Researcher: The target is an immunity protein 63 domain-containing protein from Pseudomonadota, and the binder is a minibinder of 74 residues.

Target sequence: MTKIVQAVNAMISNPDKIKSVVPNGQEFFFIYKDKYKWSILKNEQEDYLLFYYAESMDLDEIINLSNSNWQHLNFIKYAVSEIRTREAAESFSELYTVVSEKAYGIDEMFKDIIADMDEDLPF

Starting binder sequence: SNPFVEYIKIKVMALGEKAERPAEILIAFLEVMGDTVSLEDLEELLEILKEHMPGSEVGQRAIAEVEKVIREQQ

Folding the sequences together gives this model.
Amino acid sequence: MTKIVQAVNAMISNPDKIKSVVPNGQEFFFIYKDKYKWSILKNEQEDYLLFYYAESMDLDEIINLSNSNWQHLNFIKYAVSEIRTREAAESFSELYTVVSEKAYGIDEMFKDIIADMDEDLPF
Amino acid sequence: SNPFVEYIKIKVMALGEKAERPAEILIAFLEVMGDTVSLEDLEELLEILKEHMPGSEVGQRAIAEVEKVIREQQ
Repeated sequence: MTKIVQAVNAMISNPDKIKSVVPNGQEFFFIYKDKYKWSILKNEQEDYLLFYYAESMDLDEIINLSNSNWQHLNFIKYAVSEIRTREAAESFSELYTVVSEKAYGIDEMFKDIIADMDEDLPF
Repeated sequence: SNPFVEYIKIKVMALGEKAERPAEILIAFLEVMGDTVSLEDLEELLEILKEHMPGSEVGQRAIAEVEKVIREQQ
């Protein structure tokens, strides 16, 4: 199992550490452990691409490369089509789902609705 | 090669017609820094934009800007 697949599995297992999720078109930008800046997208061929941003720029600067930091952009791209394992396909797909659900507040919506089950307390 | 240009190529190839924000960013970059981009990179950008964003208005604007920068280097 490659290190990137291990890292993705760790992020999936710790979704409360996935924060600052910003949709930008068909791509979701996020921060893991308040430090590691990422983005993930799914293309029309159902390939998943994961980007790690190794620069000191904050997430807003990465999303809006219109400031003076263009020459400081440093990233690594990981693609399921390049890794070519079932583990990568499953892990990247699950991360995409987790991140997208956070971006749209779906996780919070489910928690709110499910909490209604506690309102039927017996008396 | 230029990491910014490589980033844009990857985003356009991945997002296709929906790579509008990357294309807008590219236009702004080329207006300021176009003279720093190699002819090889400009020609590859042009091919990728034509292949992946032919139906996009912002894609067509990016194509025009790349072509303009190519002409300015000759």

Everything discussed here is computed: a structure prediction model's score for the interface, not a laboratory assay, decides how each variant is labelled. The first edit is F29K, in the binder's helix 2. It replaces a large aromatic side chain with a long, positively charged one. What happens?

Modeller: The variant is a far poorer predicted binder than the starting design, so F29 stays. In the starting design, F29 lies against W70 of the target, one aromatic ring beside another. The model finds no dependable placement for K29, so its new contacts can't be read. A likely reason is that a charged lysine is a poor replacement for a greasy ring next to tryptophan.

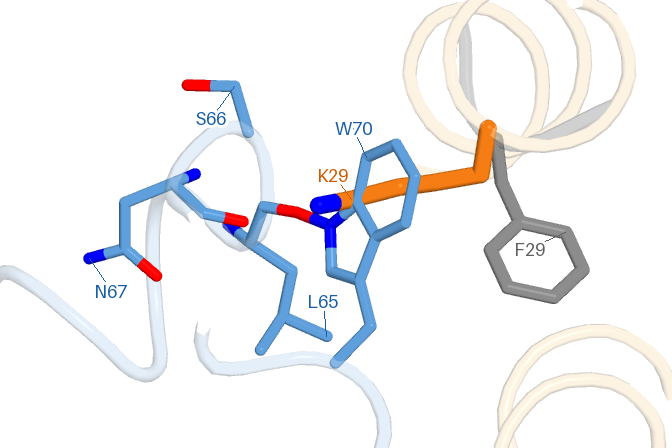
Close-up of F29K, with the old side chain in gray, the new one orange and target residues including W70 and L65 in blue. Throughout, dashed lines are the polar contacts of just the one model drawn; a bond that most other predictions lack is treated as absent in the text.

Researcher: The next edit is also in helix 2, one turn earlier: I25Q. It exchanges a greasy, branched side chain for a polar one of moderate length. How does this variant compare with the best design so far?

Modeller: It is a better predicted binder, and I25Q is carried forward. Before the edit, I25 packs against the target's L65. Afterwards, the Q25 side chain makes a hydrogen bond to the backbone of I63 in the target. Elsewhere, the binder's Y7 loses its hydrogen bond to the target's Y53, so the gain has a cost. The improvement probably reflects glutamine's ability to pair with exposed backbone, which isoleucine's side chain can't do.

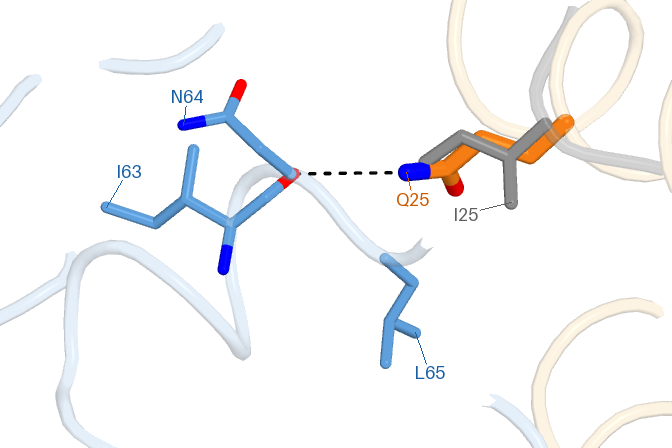
Close-up of I25Q, with target residues I63, N64 and L65 drawn.

Researcher: With Q25 in place, two edits come together in helix 1: P3V + K11R. The first puts a branched, greasy side chain near the start of the helix. The second keeps a positive charge but changes the group that carries it. What is the result?

Modeller: This variant is again a better predicted binder, and both edits are carried forward. P3 has only marginal contact with the target's L73 and F75, while V3 packs against both. K11 already forms a salt bridge with the target's E27 and packs on E27 and F51. R11 keeps the salt bridge and the contact with F51, and adds a hydrogen bond to Y53. Around them, F4 gains L73, Y7 gains I62 and L15 gains Q26, while Y7 loses L65 and A14 loses L41. Valine's added greasy contact and arginine's extra hydrogen bond could both help, but the edits are not tested apart, so neither can take the credit.

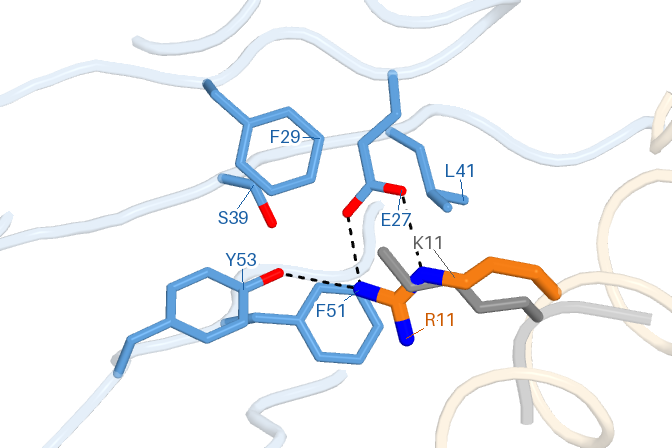
Close-up of K11R, with target residues E27, F51 and Y53 among those drawn.

Researcher: Staying in helix 1, the next variant is Y7V + I10A. Both side chains become smaller, and Y7 also loses its aromatic ring. Does the best design so far tolerate that?

Modeller: No, it is a far poorer predicted binder, and neither edit is kept. Y7 packs on Y53, I62, L73 and F75 of the target, and I10 on F51, F75 and K77. Neither V7 nor A10 is placed with any confidence. Two smaller side chains probably leave this greasy surface less well covered, though the pair can't show which loss matters more.

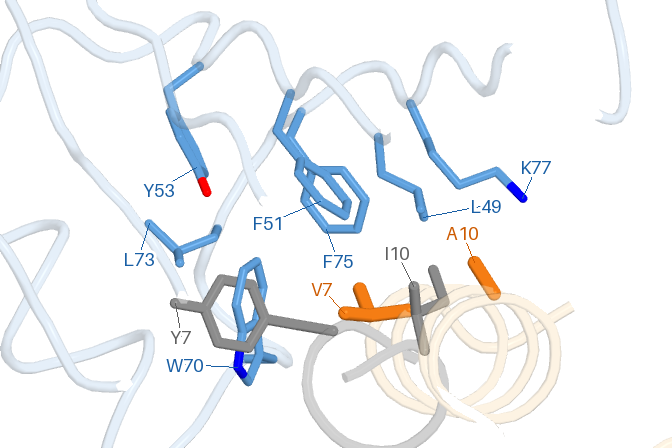
Close-up of Y7V and I10A, with target residues Y53, L73, F75 and K77 among those drawn.

Researcher: What about F4L + R11I, also in helix 1? One edit trades an aromatic side chain for a smaller greasy one, and the other trades a charged side chain for a greasy one.

Modeller: That variant is a far poorer predicted binder, so F4 and R11 remain. F4 packs on the target's W70 and L73. R11 holds the salt bridge with E27, the hydrogen bond to Y53 and the contact with F51. The model is unsure where either replacement sits. Isoleucine has no charge to offer E27, which is a plausible part of the loss, but the share due to F4L remains unknown.

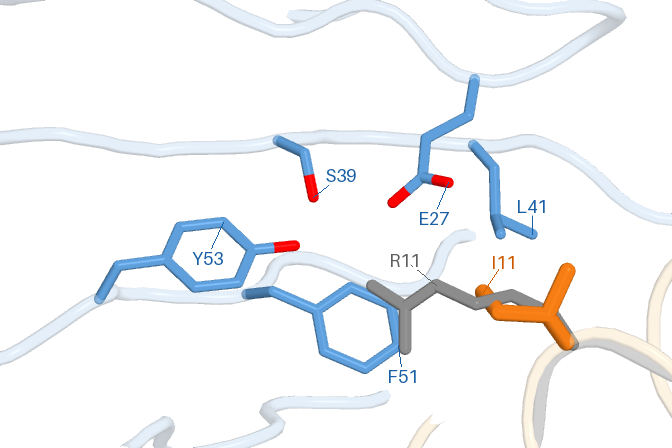
Close-up of R11I, with target residues E27, F51 and Y53 among those drawn.

Researcher: Now R11 is changed alone, to a side chain of opposite charge: R11E. How does this one fare?

Modeller: R11E makes a far poorer predicted binder, and the best design so far is unchanged. The arginine it removes bridges to E27, bonds to Y53 and packs on F51. E11 has no reliable modelled position. Since the target's E27 is itself negative, repulsion between like charges is the likely problem, and here no second edit clouds the comparison.

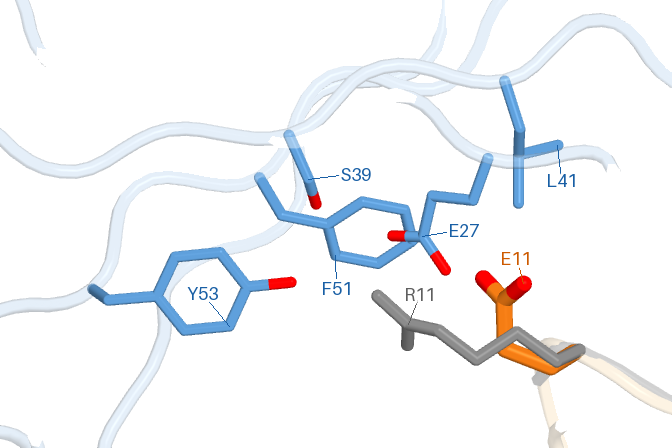
Close-up of R11E, with target residues E27, F51 and Y53 among those drawn.

Researcher: The next variant joins the two helices: Y7L + R21N. Y7 in helix 1 becomes greasy without a ring, and R21, near the start of helix 2, becomes a short, uncharged polar residue. What is the outcome?

Modeller: It is a far poorer predicted binder, and both original residues stay. Y7 covers the target's Y53, I62, L73 and F75. R21 hydrogen-bonds to N24 and to the backbone of I63, and packs on N24 and G25. Neither new side chain settles into a trustworthy pose. Leucine lacks tyrosine's ring and asparagine is much shorter than arginine, so either could contribute, but the pair doesn't separate them.

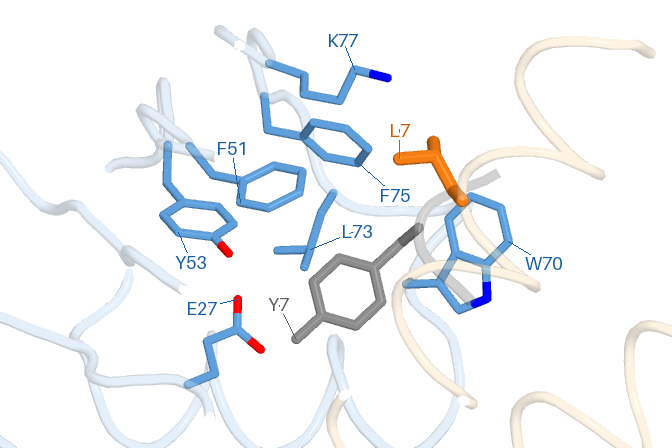
Close-up of Y7L, with target residues Y53, L73 and F75 among those drawn.

Researcher: Consider E6Q + F29I. E6, in helix 1, loses its charge but keeps its approximate size, while F29, in helix 2, becomes a branched greasy residue. Where does this variant land?

Modeller: Well below the best design so far: it is a far poorer predicted binder. At residue 6 almost nothing changes, since both E6 and Q6 only graze the target's F75. At residue 29 the contacts actually widen, from W70 alone to L65, S66 and W70. The contact list therefore doesn't explain the drop. Losing the aromatic ring beside W70 may matter more than the number of neighbours, but that is only an inference.

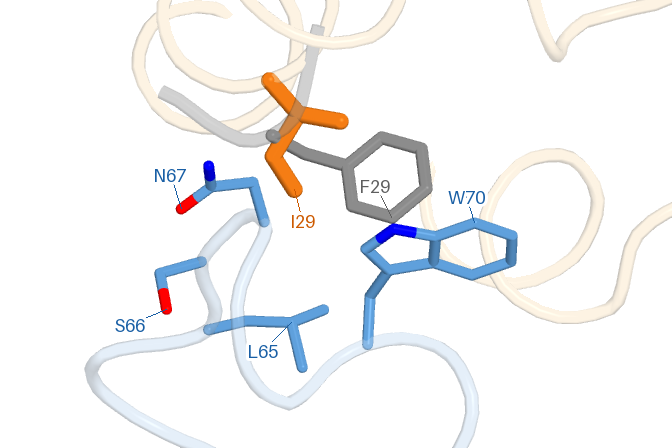
Close-up of F29I, with target residues L65, S66 and W70 among those drawn.

Researcher: A variant that keeps the ring is K18G + F29Y. K18 sits in the loop between the helices and loses its whole side chain, while F29 gains a hydroxyl group. Does keeping the ring preserve the prediction?

Modeller: It doesn't; this is a far poorer predicted binder, and neither edit is adopted. K18 packs on the target's Q26, whereas G18 has no lasting contact. Y29 still packs on W70, as F29 does. Farther away, F4 loses L73, and Y7 loses Y53 and I62 while gaining L65. The added polar hydroxyl may suit this greasy spot badly, but the loss of K18 is mixed into the same result.

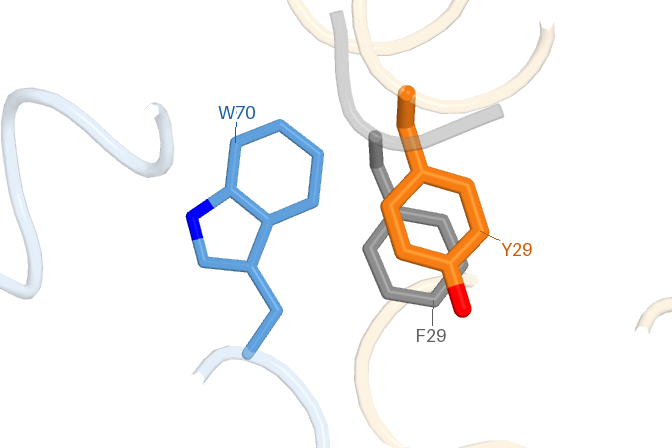
Close-up of F29Y, with target residue W70 drawn.

Researcher: Returning to R21 by itself, R21W puts a bulky aromatic side chain where a charged one was. How does it compare?

Modeller: It is a far poorer predicted binder, so R21 is retained. R21 hydrogen-bonds to the target's N24 and the backbone of I63, and packs on N24 and G25. W21 keeps only the packing on N24. The neighbouring Q25 also loses its hydrogen bond to the backbone of I62. Tryptophan's bulk may disturb this edge of the interface, which would fit the loss at Q25.

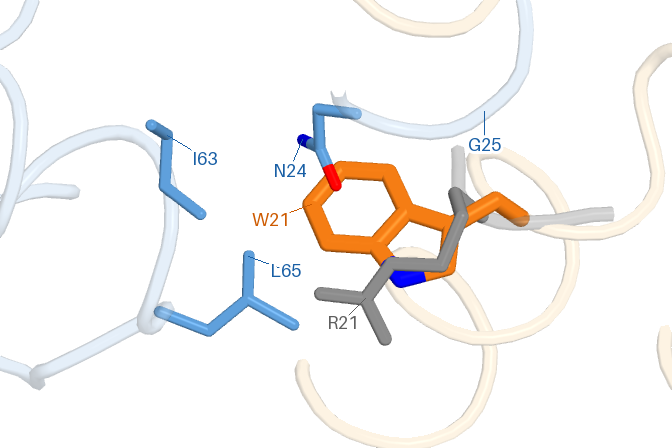
Close-up of R21W, with target residues N24, G25, I63 and L65 drawn.

Researcher: Next come two helix 2 edits together, Q25F + F29V. A polar side chain becomes aromatic, and an aromatic one becomes small and branched. What does the exchange do?

Modeller: This variant is a poorer predicted binder, and it is set aside. Q25 hydrogen-bonds to the backbone of I62 and packs on L65; F25 keeps L65 but can't make that bond. V29 still touches W70, as F29 does, though with a smaller surface. In helix 1, F4 loses L73, and Y7 loses Y53 and I62. The missing hydrogen bond and the missing ring are both reasonable suspects, and the test leaves them tied together.

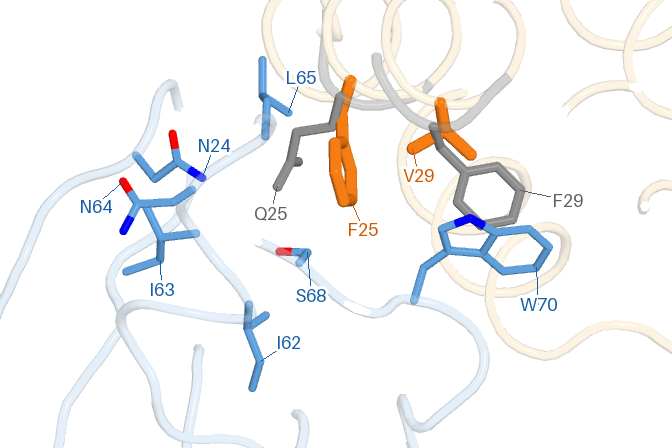
Close-up of Q25F and F29V, with target residues I62, L65 and W70 among those drawn.

Researcher: Y7H changes Y7 alone. Histidine keeps an aromatic ring, but it is smaller and more polar. Is that enough?

Modeller: Not quite: it is a poorer predicted binder, and Y7 stays. Y7 packs on Y53, I62, L73 and F75, while H7 reaches only L73 and F75. F4 also loses its contact with L73. The smaller, more polar ring probably covers less of the greasy surface, so a ring alone doesn't replace tyrosine here.

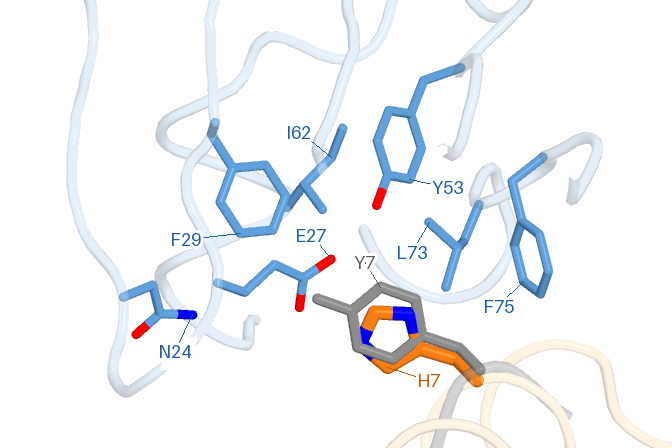
Close-up of Y7H, with target residues Y53, I62, L73 and F75 among those drawn.

Researcher: R21 changes alone again in R21L, this time to a greasy side chain of moderate size. What does the prediction say?

Modeller: The variant is about level with the best design so far, so the edit isn't carried forward. R21's hydrogen bonds to N24 and the I63 backbone disappear, and L21 packs on N24 and F29 of the target instead. Elsewhere, Y7 gains F51 and a hydrogen bond to Y53 but loses I62, L15 gains E27, F4 loses L73, and R11 loses its hydrogen bond to Y53. New greasy contact may offset the lost polar bonds, which suggests that arginine's charge isn't essential at this position.

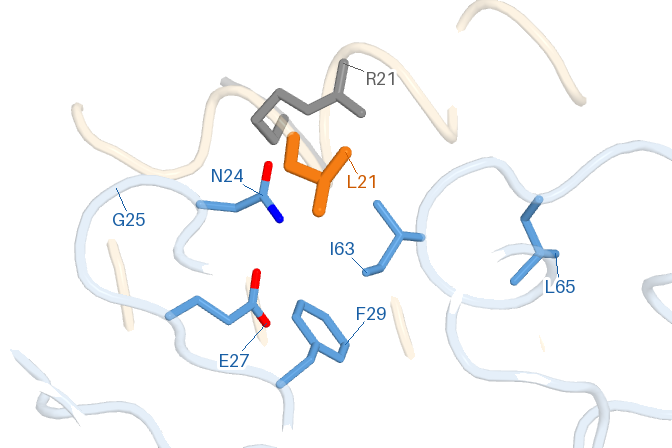
Close-up of R21L, with target residues N24, G25, F29 and I63 among those drawn.

Researcher: What if R11 keeps its polarity but loses its charge, as in R11Q?

Modeller: The result is a far poorer predicted binder, and R11 remains. The original side chain bridges to E27, hydrogen-bonds to Y53 and packs on F51, whereas Q11 can't be placed with confidence. Glutamine is polar but neutral, so it can't form the salt bridge. That is the probable reason polarity alone falls short.

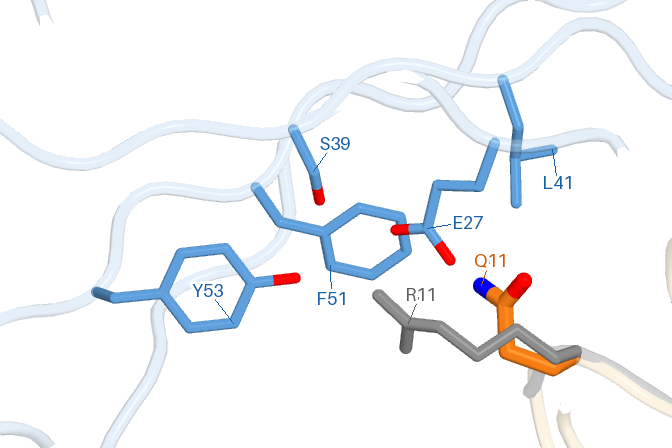
Close-up of R11Q, with target residues E27, F51 and Y53 among those drawn.

Researcher: F4W, in helix 1, swaps one aromatic side chain for a larger one. Does the extra size change anything?

Modeller: Overall, hardly at all: the variant matches the best design so far, and F4 is kept. F4 packs on W70 and L73. W4 holds both, adds M57, I62 and L65, and hydrogen-bonds to the backbone of W70. Meanwhile, Y7 loses its packing on Y53. That loss may cancel part of the gain, but the contacts don't fully explain why so many additions bring no net benefit.

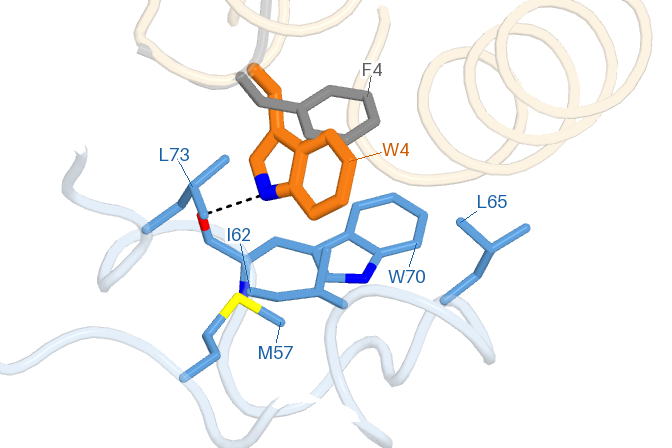
Close-up of F4W, with target residues M57, I62, L65, W70 and L73 drawn.

Researcher: And F29Y + V32Q, both in helix 2? The first adds a hydroxyl to the ring, and the second makes a greasy residue polar.

Modeller: That is a far poorer predicted binder, and both edits are dropped. F29 packs on W70, while V32 has no steady contact with the target to lose. Neither new side chain gets a confident placement. The hydroxyl on Y29 is again a possible cause, but V32Q changes at the same time, so the blame can't be assigned.

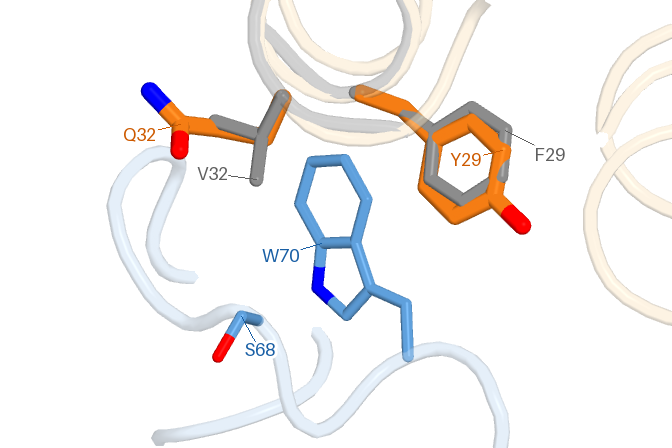
Close-up of F29Y and V32Q, with target residues S68 and W70 drawn.

Researcher: Which design stands as the overall best, and what does it teach about this target?

Modeller: The overall best is the starting design with P3V, K11R and I25Q, and it is a far better predicted binder than the start.

Final binder sequence: SNVFVEYIKIRVMALGEKAERPAEQLIAFLEVMGDTVSLEDLEELLEILKEHMPGSEVGQRAIAEVEKVIREQQ

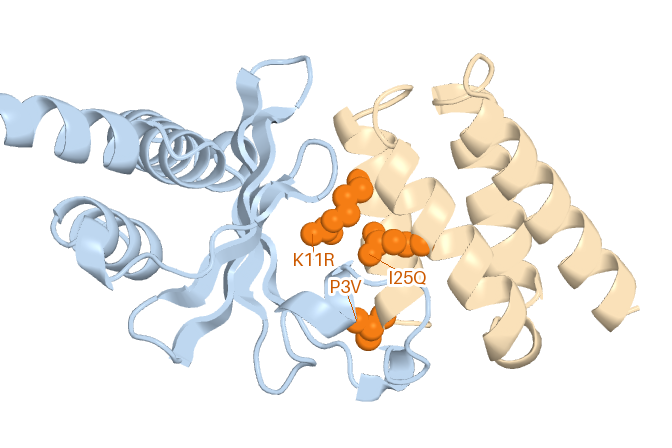
The whole final complex, with the target in pale blue, the binder in pale orange and the side chains that differ from the start as orange spheres.

Researcher: What do the predictions favor in a binder for this target?

Modeller: They favor a positive charge at residue 11, facing the target's E27. Lysine serves in the starting design and arginine in the best one, while glutamate and glutamine alone are both far poorer. Isoleucine fails too, though alongside F4L.

At residue 7, they favor tyrosine against Y53, I62, L73 and F75. Histidine alone is poorer, and the valine and leucine variants also fall, each with a second edit. I10 and V3 add greasy contact nearby, but neither is tested alone.

Residue 29 favors phenylalanine against W70. Lysine alone is far poorer, and every variant carrying isoleucine, valine or tyrosine there loses ground, always with a partner edit. Contact with W70 isn't enough by itself, since several of those variants keep it. At residue 4, a large aromatic suits W70 and L73, with phenylalanine and tryptophan about equal.

At residue 25, a polar side chain that can bond to the target's backbone around I62 and I63 beats isoleucine. Residue 21 is more forgiving: arginine and leucine do equally well, but tryptophan is far poorer.

The things to avoid, then, are a negative or neutral side chain facing E27, a smaller side chain in place of Y7, and a charge beside W70. Whether any of this holds in a real complex is still unknown.